The target is peptide-methionine (R)-S-oxide reductase from Protostomia.

Target sequence: MNILRLVAEERERKKQQSASPEFRKLEEAASGKDKGVCPIRMEKERLRKSLTPVEYYVTQERGTERPFSGKHLREKGDGLYTCVVCDNTLFRSDQKFDTMCGWPAFSDVIAQGKVTLSKDMSHGSQRIEVSCSQCNAHVGHVFDDGPKPAKIRYCVNSASLDFKKHSTV

Starting binder: DRERIEELFRKAIGYYAYYYEYYNYYKRKLREPGYSPAMRRIFRRIAAYLKQYMRELEEVIEELDELLQ

Every structure and effect described here comes from a computed prediction of the interface, not from measurement.

Y25F/Y53E is predicted to destabilize the complex relative to the starting binder, which is the parent until a variant improves on it. In the parent, binder Y25 rests against target S122 and H123, and binder Y53 against target P67 and F68. The variant cannot be placed reliably, so its contacts are unknown. A charged glutamate seems a poor partner for proline and phenylalanine, but this pair alone cannot show which change is responsible.

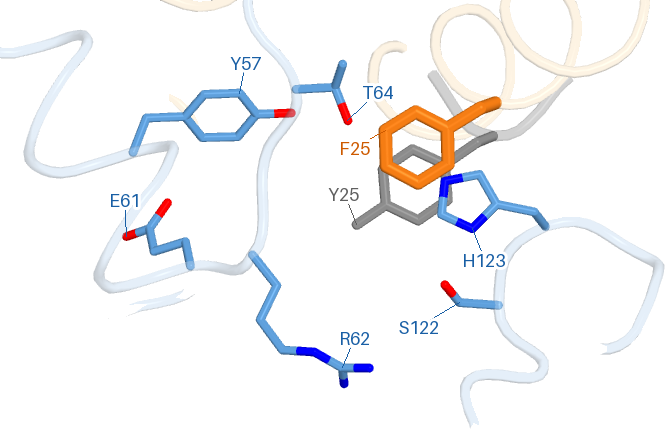
Y25F, with the old side chain in gray, the new one in orange and target residues, including S122 and H123, in blue. Throughout, dashed lines are the polar contacts of just the one model drawn; some don't hold up in repeat predictions, and the text doesn't count them.

I61M on its own is predicted to destabilize the complex. Binder I61, in helix 2, sits against target M1 and I3, and with methionine there the binding mode becomes uncertain. Both side chains are hydrophobic, which suggests that the shorter, branched shape of isoleucine matters here.

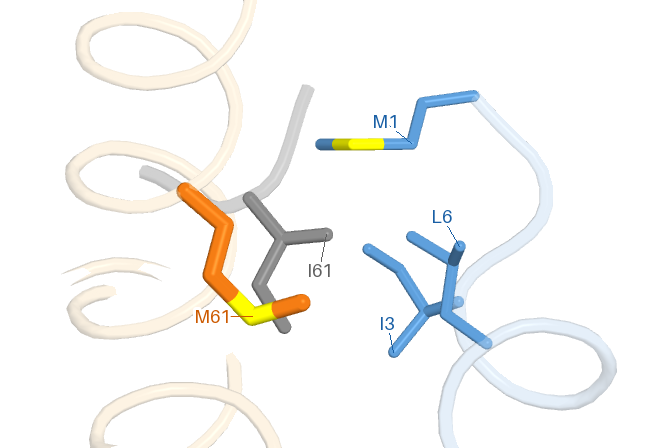
I61M beside target M1, I3 and L6.

A12S/R45D/V60K is predicted to stabilize the complex and becomes the parent. Binder R45, in helix 2, holds a positive charge near target R66, whereas D45 makes no persistent contact. Binder S12 and K60 each graze target M100, where their predecessors have no regular partner, and binder Y18 loses its hydrogen bond to target D145. Relief of the repulsion between the arginines is a plausible reason for the gain, although none of the changes is tested alone.

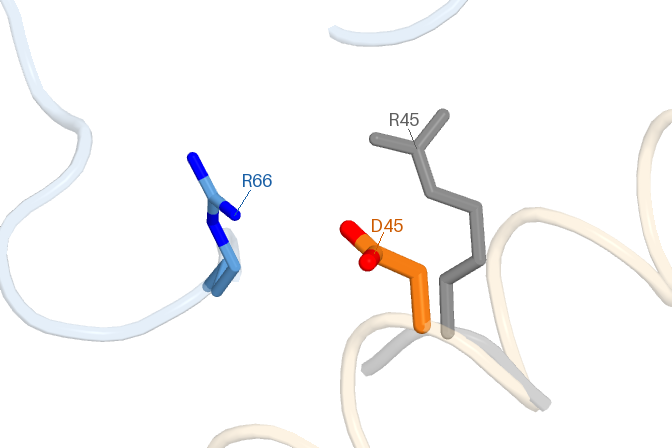
R45D beside target R66.

With Y16L/Y25H/Y49E, the prediction is a less stable complex. The parent uses all three tyrosines: Y16 against target I3 and V7, Y25 against target S122 and H123, and Y49 against target R66. No dependable arrangement emerges for the variant. Lost packing surface may be the cost, but it cannot be traced to one position.

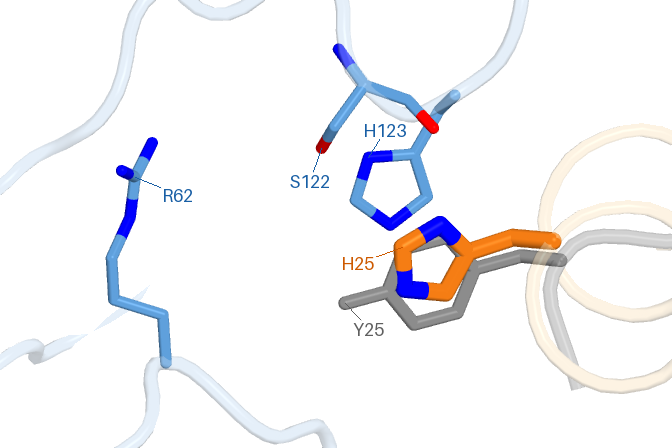
Y25H with target R62, S122 and H123.

R10K/Y18F/D45L is also predicted to destabilize the complex. In the parent, binder R10 forms a salt bridge with target E10 while lying against the like-charged target R13. Binder Y18 contacts target F143, and binder D45 has no regular partner. The variant alters a basic group, removes a hydroxyl and drops a negative charge, but its placement is too uncertain to show which matters.

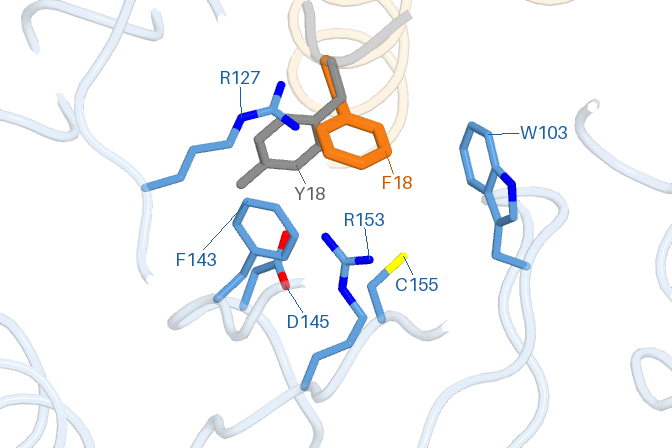
Y18F among target W103, R127, F143, D145 and R153.

Y25F alone leaves predicted stability about the same and is not carried forward. Binder F25 lies against target S122 and H123 just as the tyrosine does, so the hydroxyl appears dispensable. This points to Y53E as the likelier problem in Y25F/Y53E, though that variant has a different parent.

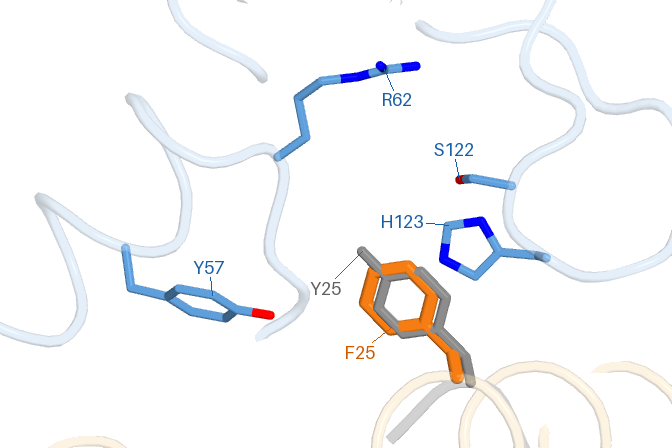
Y25F with target Y57, R62, S122 and H123.

F43Y/D45N/Y53D is predicted to destabilize the complex severely. In the parent's helix 2, F43 meets target Y57, while Y53 lies against target F68 and hydrogen bonds to the backbone of target M100. The variant has no trustworthy placement. Aspartate offers neither the ring nor the reach of tyrosine, and both variants with an acid at binder position 53 fare poorly, but the added hydroxyl at 43 and the lost charge at 45 may contribute.

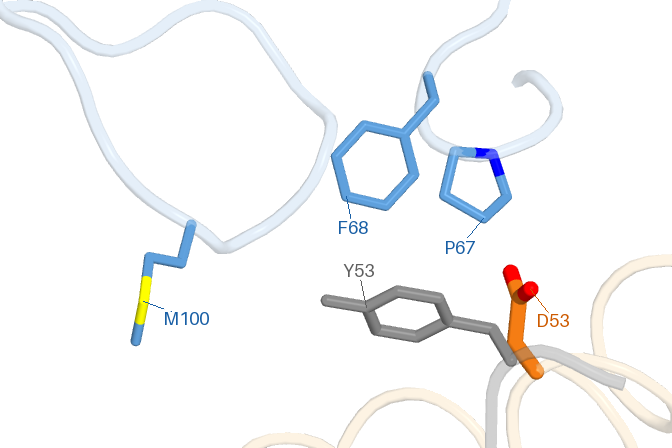
Y53D near target P67, F68 and M100.

The helix 1 pair L8A/F9N destabilizes the modelled complex. Binder L8 and F9 only brush target M100 and L6, respectively, and their replacements lose even that. Binder D65 also loses its contact with target M1. These hydrophobic residues may help at the edge of the interface, or may hold the binder's helices in position.

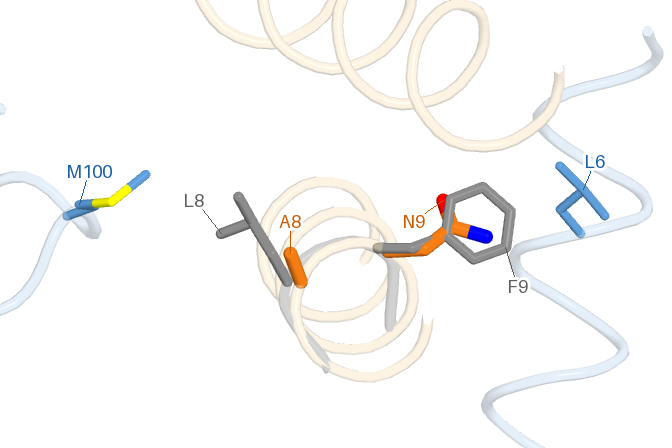
L8A/F9N with target L6 and M100.

A38D has essentially no effect on predicted stability, and the parent stays. Neither alanine nor aspartate at this helix 2 position makes lasting contact with the target, which probably explains why the added charge is tolerated.

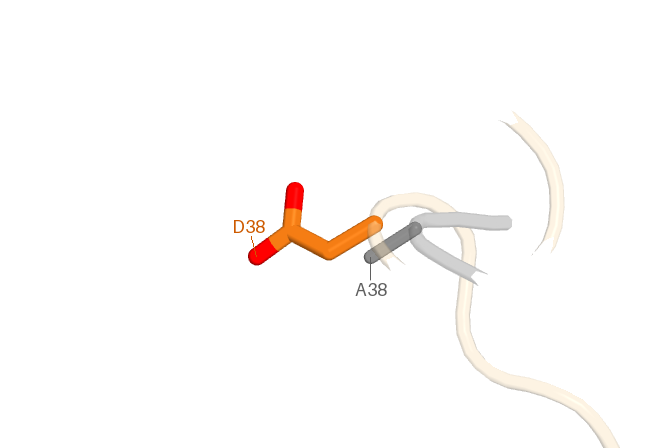
A38D, with no target residue close enough to be drawn.

R10N/Y26Q/R28V is predicted to destabilize the complex. Besides the contacts of binder R10 with target E10 and R13, the parent has Y26 packed against and hydrogen bonded to target Y57. Binder Y26 and R28 also hydrogen bond to the target backbone at T64 and S122, respectively. Valine cannot form a side-chain hydrogen bond and glutamine lacks the ring, so lost anchoring is a reasonable guess, but the variant's own contacts cannot be resolved.

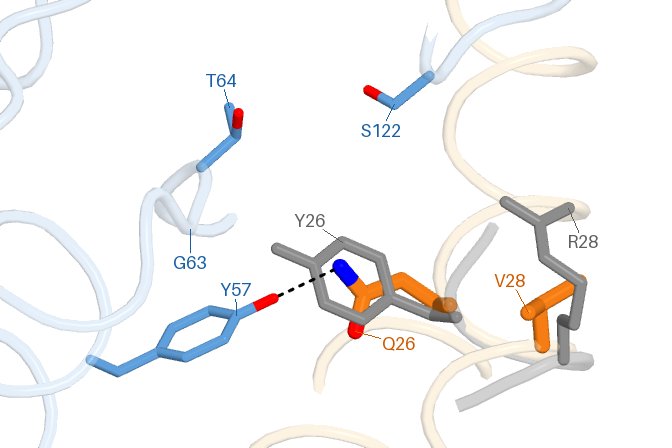
Y26Q/R28V with target Y57, G63, T64 and S122.

E58Q/E62M neither stabilizes nor destabilizes the predicted complex appreciably, and is not kept. Binder Q58 still lies against target I3, and binder M62 against target M1. These hydrophobic partners appear to need side-chain surface, with little regard for the glutamates' charge.

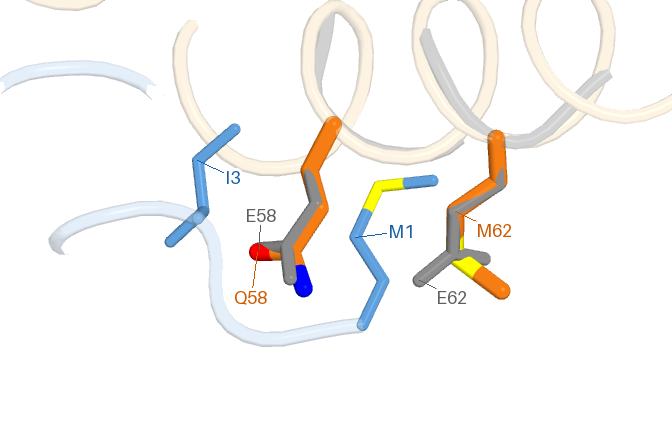
E58Q/E62M beside target M1 and I3.

For I13H/R28Q/M39T, the predicted destabilization is large. In the parent, binder I13 nestles against L6, V7 and E10 of a target helix, binder R28 bonds to the backbone of target S122, and binder M39 contacts target Y57. The variant finds no convincing binding mode. A polar histidine is probably ill suited to the leucine and valine, although shortening the other two side chains could add to the loss.

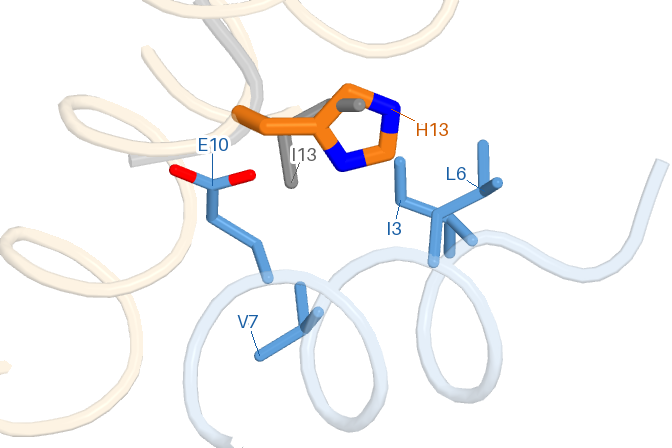
I13H laid onto the parent's pose, with target I3, L6, V7 and E10.

Y25Q/E58Q is predicted to destabilize the complex. Binder Q25 hydrogen bonds to target H123 in place of the ring's packing against S122 and H123, and binder Q58 only skims target M1 and I3. Binder Y19 gains contact with target P67, but binder E21 and R28 lose their hydrogen bonds to target S125 and S122. Since E58Q is tolerated alongside E62M and Y25F is neutral, the missing ring at position 25 is the likelier cause.

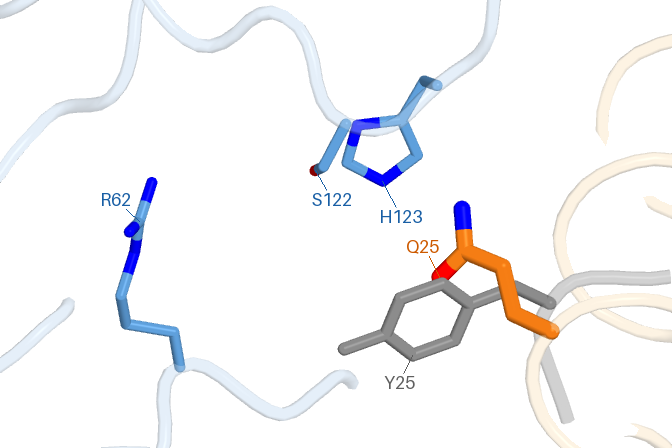
Y25Q with target R62, S122 and H123.

Y16M/Y18R/Y19L lowers the predicted stability of the complex. Binder M16 preserves the contacts with target I3 and V7. Binder R18 still meets target F143, but brings a positive charge close to target R127 and R153. Binder L19 keeps target W103 while giving up the tyrosine's packing and backbone hydrogen bond with target C101. Other contacts shift too, with binder L8 gaining target M100 and binder Y26 no longer packing against target Y57. Repulsion at 18 and the lost bond at 19 are both plausible costs.

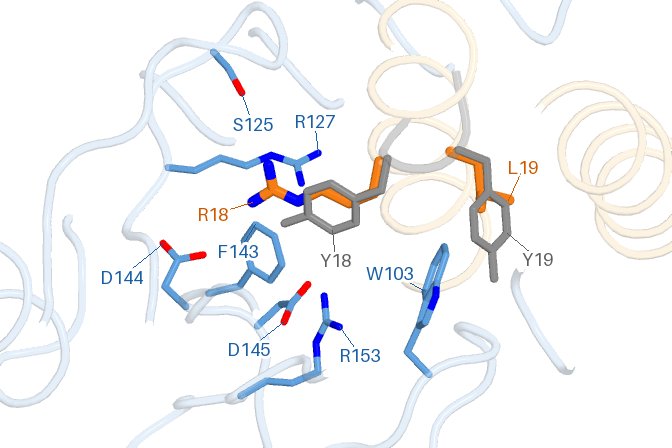
Y18R/Y19L among target W103, R127, F143 and R153.

Y20L/Y49G is predicted to stabilize the complex, and both changes pass into the parent. The binder's tyrosines at 20 and 49 pack against target L4 and R66, respectively. Afterwards, binder L20 only brushes target L4, binder G49 lightly meets target R66 and P67, and binder F9 settles against target L6. The contacts do not readily explain the gain, although removing bulk may let the helices seat better.

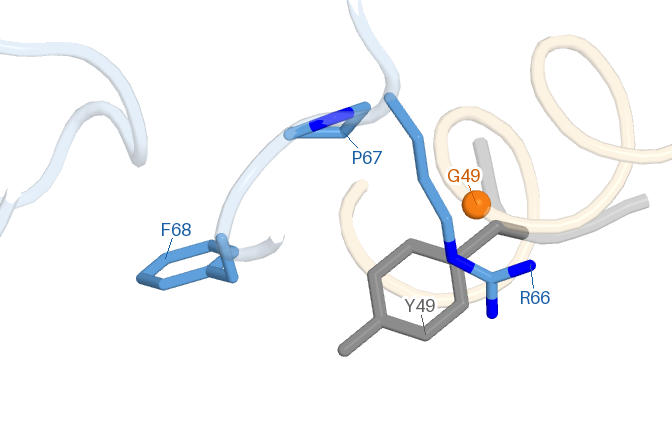
Y49G beside target R66, P67 and F68.

Against this parent, F9I/Y18W is predicted to destabilize the complex. Binder I9 loses the contact with target L6, and binder I61 loses target I3. Binder W18 packs against target W103, F143 and C155, where the tyrosine meets R127 and F143. The larger ring may suit this site poorly, or may simply fail to repay the packing lost along the target helix.

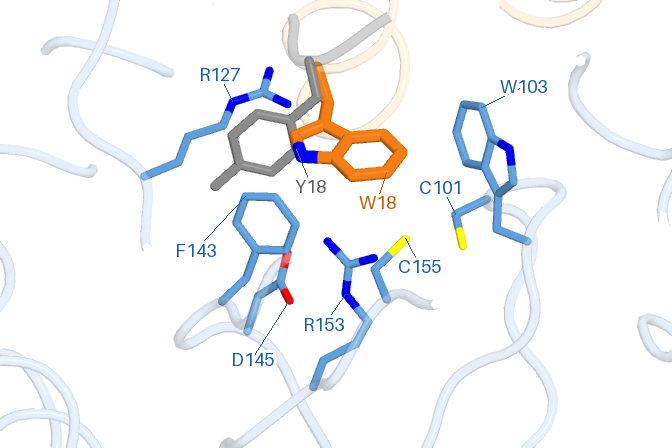
Y18W among target W103, R127, F143, R153 and C155.

A less stable complex is predicted for R10Y/K11N/A17D. Binder Y10 rests on target E10 instead of R13, and binder N11 loses the lysine's hydrogen bond to the backbone of target D145. Binder D17 keeps the contact with target V7 and forms a salt bridge with target R11, but binder E21 loses its own bridge to that arginine. The new ion pair thus seems only to replace an existing one.

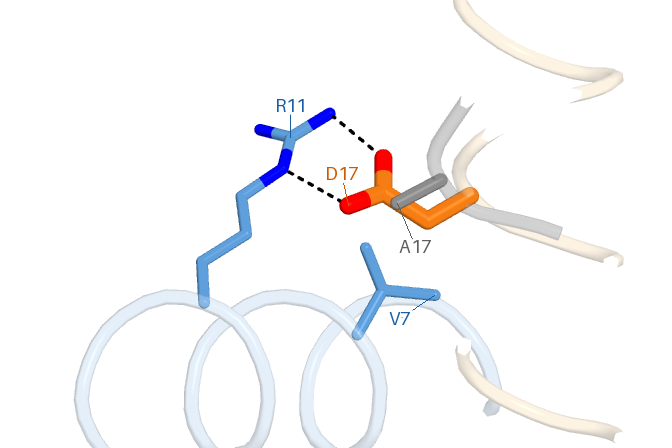
A17D beside target V7 and R11.

A17R/L50A is predicted to destabilize the complex strongly. Binder R17 still touches target V7 but now presses against the like-charged target R11, which again loses its salt bridge with binder E21. In helix 2, binder L50 packs against target P67 and W103, while A50 scarcely reaches P67. Either change could be costly. Because the same bridge disappears with either charge at binder position 17, a small side chain probably fits best there.

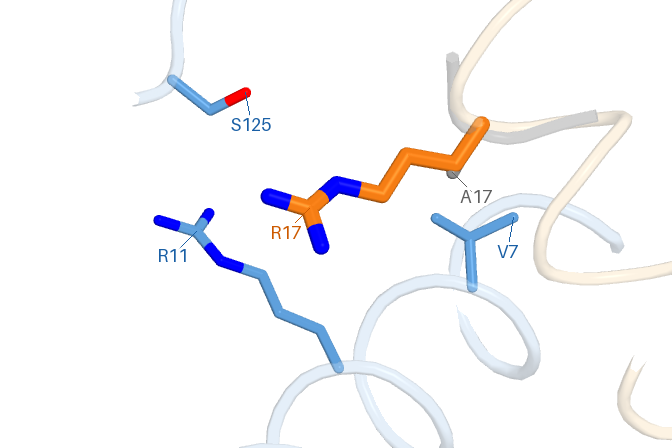
A17R with target V7, R11 and S125.

Y18E is predicted to stabilize the complex strongly and becomes the parent. Binder Y18 lies against target R127 and F143, whereas E18 keeps the F143 contact and adds a salt bridge with target R153. The glutamate also sits near the like-charged target D145, but attraction in this arginine-rich site apparently outweighs that. The gain belongs to this single change, and it fits the poorer results of the variants carrying phenylalanine, tryptophan or arginine here, none of which can form that bridge.

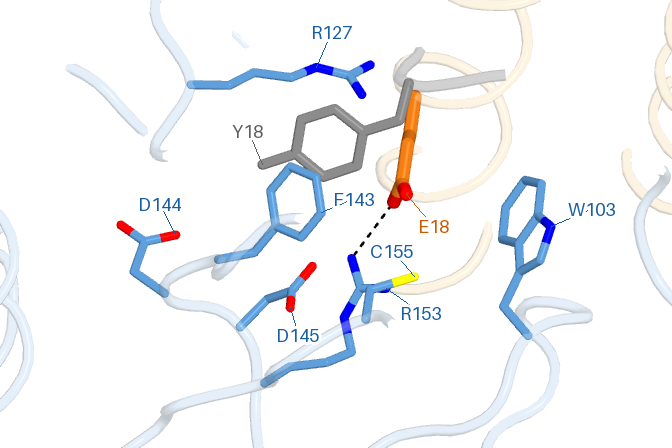
Y18E among target R127, F143, D145 and R153.

The best design overall carries A12S/Y18E/Y20L/R45D/Y49G/V60K. Its interface is modelled with confidence, and its complex is predicted to be far more stable than that of the starting binder.

Final binder: DRERIEELFRKSIGYYAEYLEYYNYYKRKLREPGYSPAMRRIFRDIAAGLKQYMRELEEKIEELDELLQ

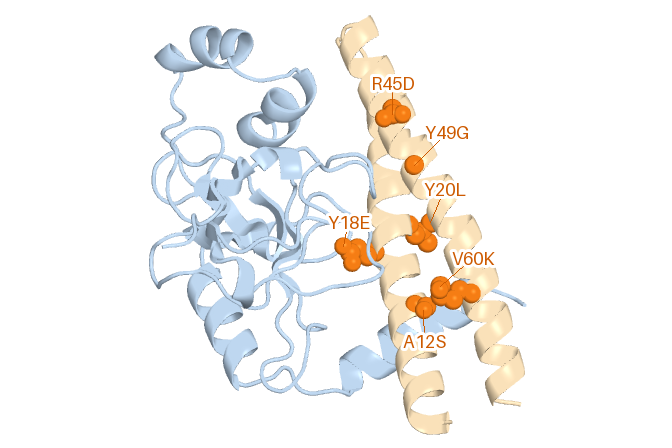
The whole final complex, with the target in pale blue, the binder in pale orange and side chains that differ from the start as orange spheres.

Against this target, the predictions favor a binder that meets arginines with acids. The clearest case is binder E18 with target R153. Binder E21 pairs with target R11 and R127, and in the final model binder D45 pairs with target R66. Hydrophobic binder residues cover the target's N-terminal stretch from M1 to V7: F9, I13, Y16, a small A17 and a branched I61.

The favored binder also keeps an aromatic ring at 25, tyrosine or phenylalanine, against target S122 and H123. Its Y19, Y22, L50 and Y53 cover the target loops around P67, F68 and W103, and its Y26, M39 and F43 gather at target Y57. Binder K11, Y19, Y26, R28 and Y53 supply hydrogen bonds to the target backbone, though their importance is inferred from contacts and combined changes.

The predictions argue against arginine at binder positions 17, 18 and 45, acids at 17 and 53, methionine at 61, and smaller or more polar replacements at 9, 13, 25 and 50. Binder positions 38, 58 and 62 appear tolerant, and tyrosine is not needed at 20 or 49.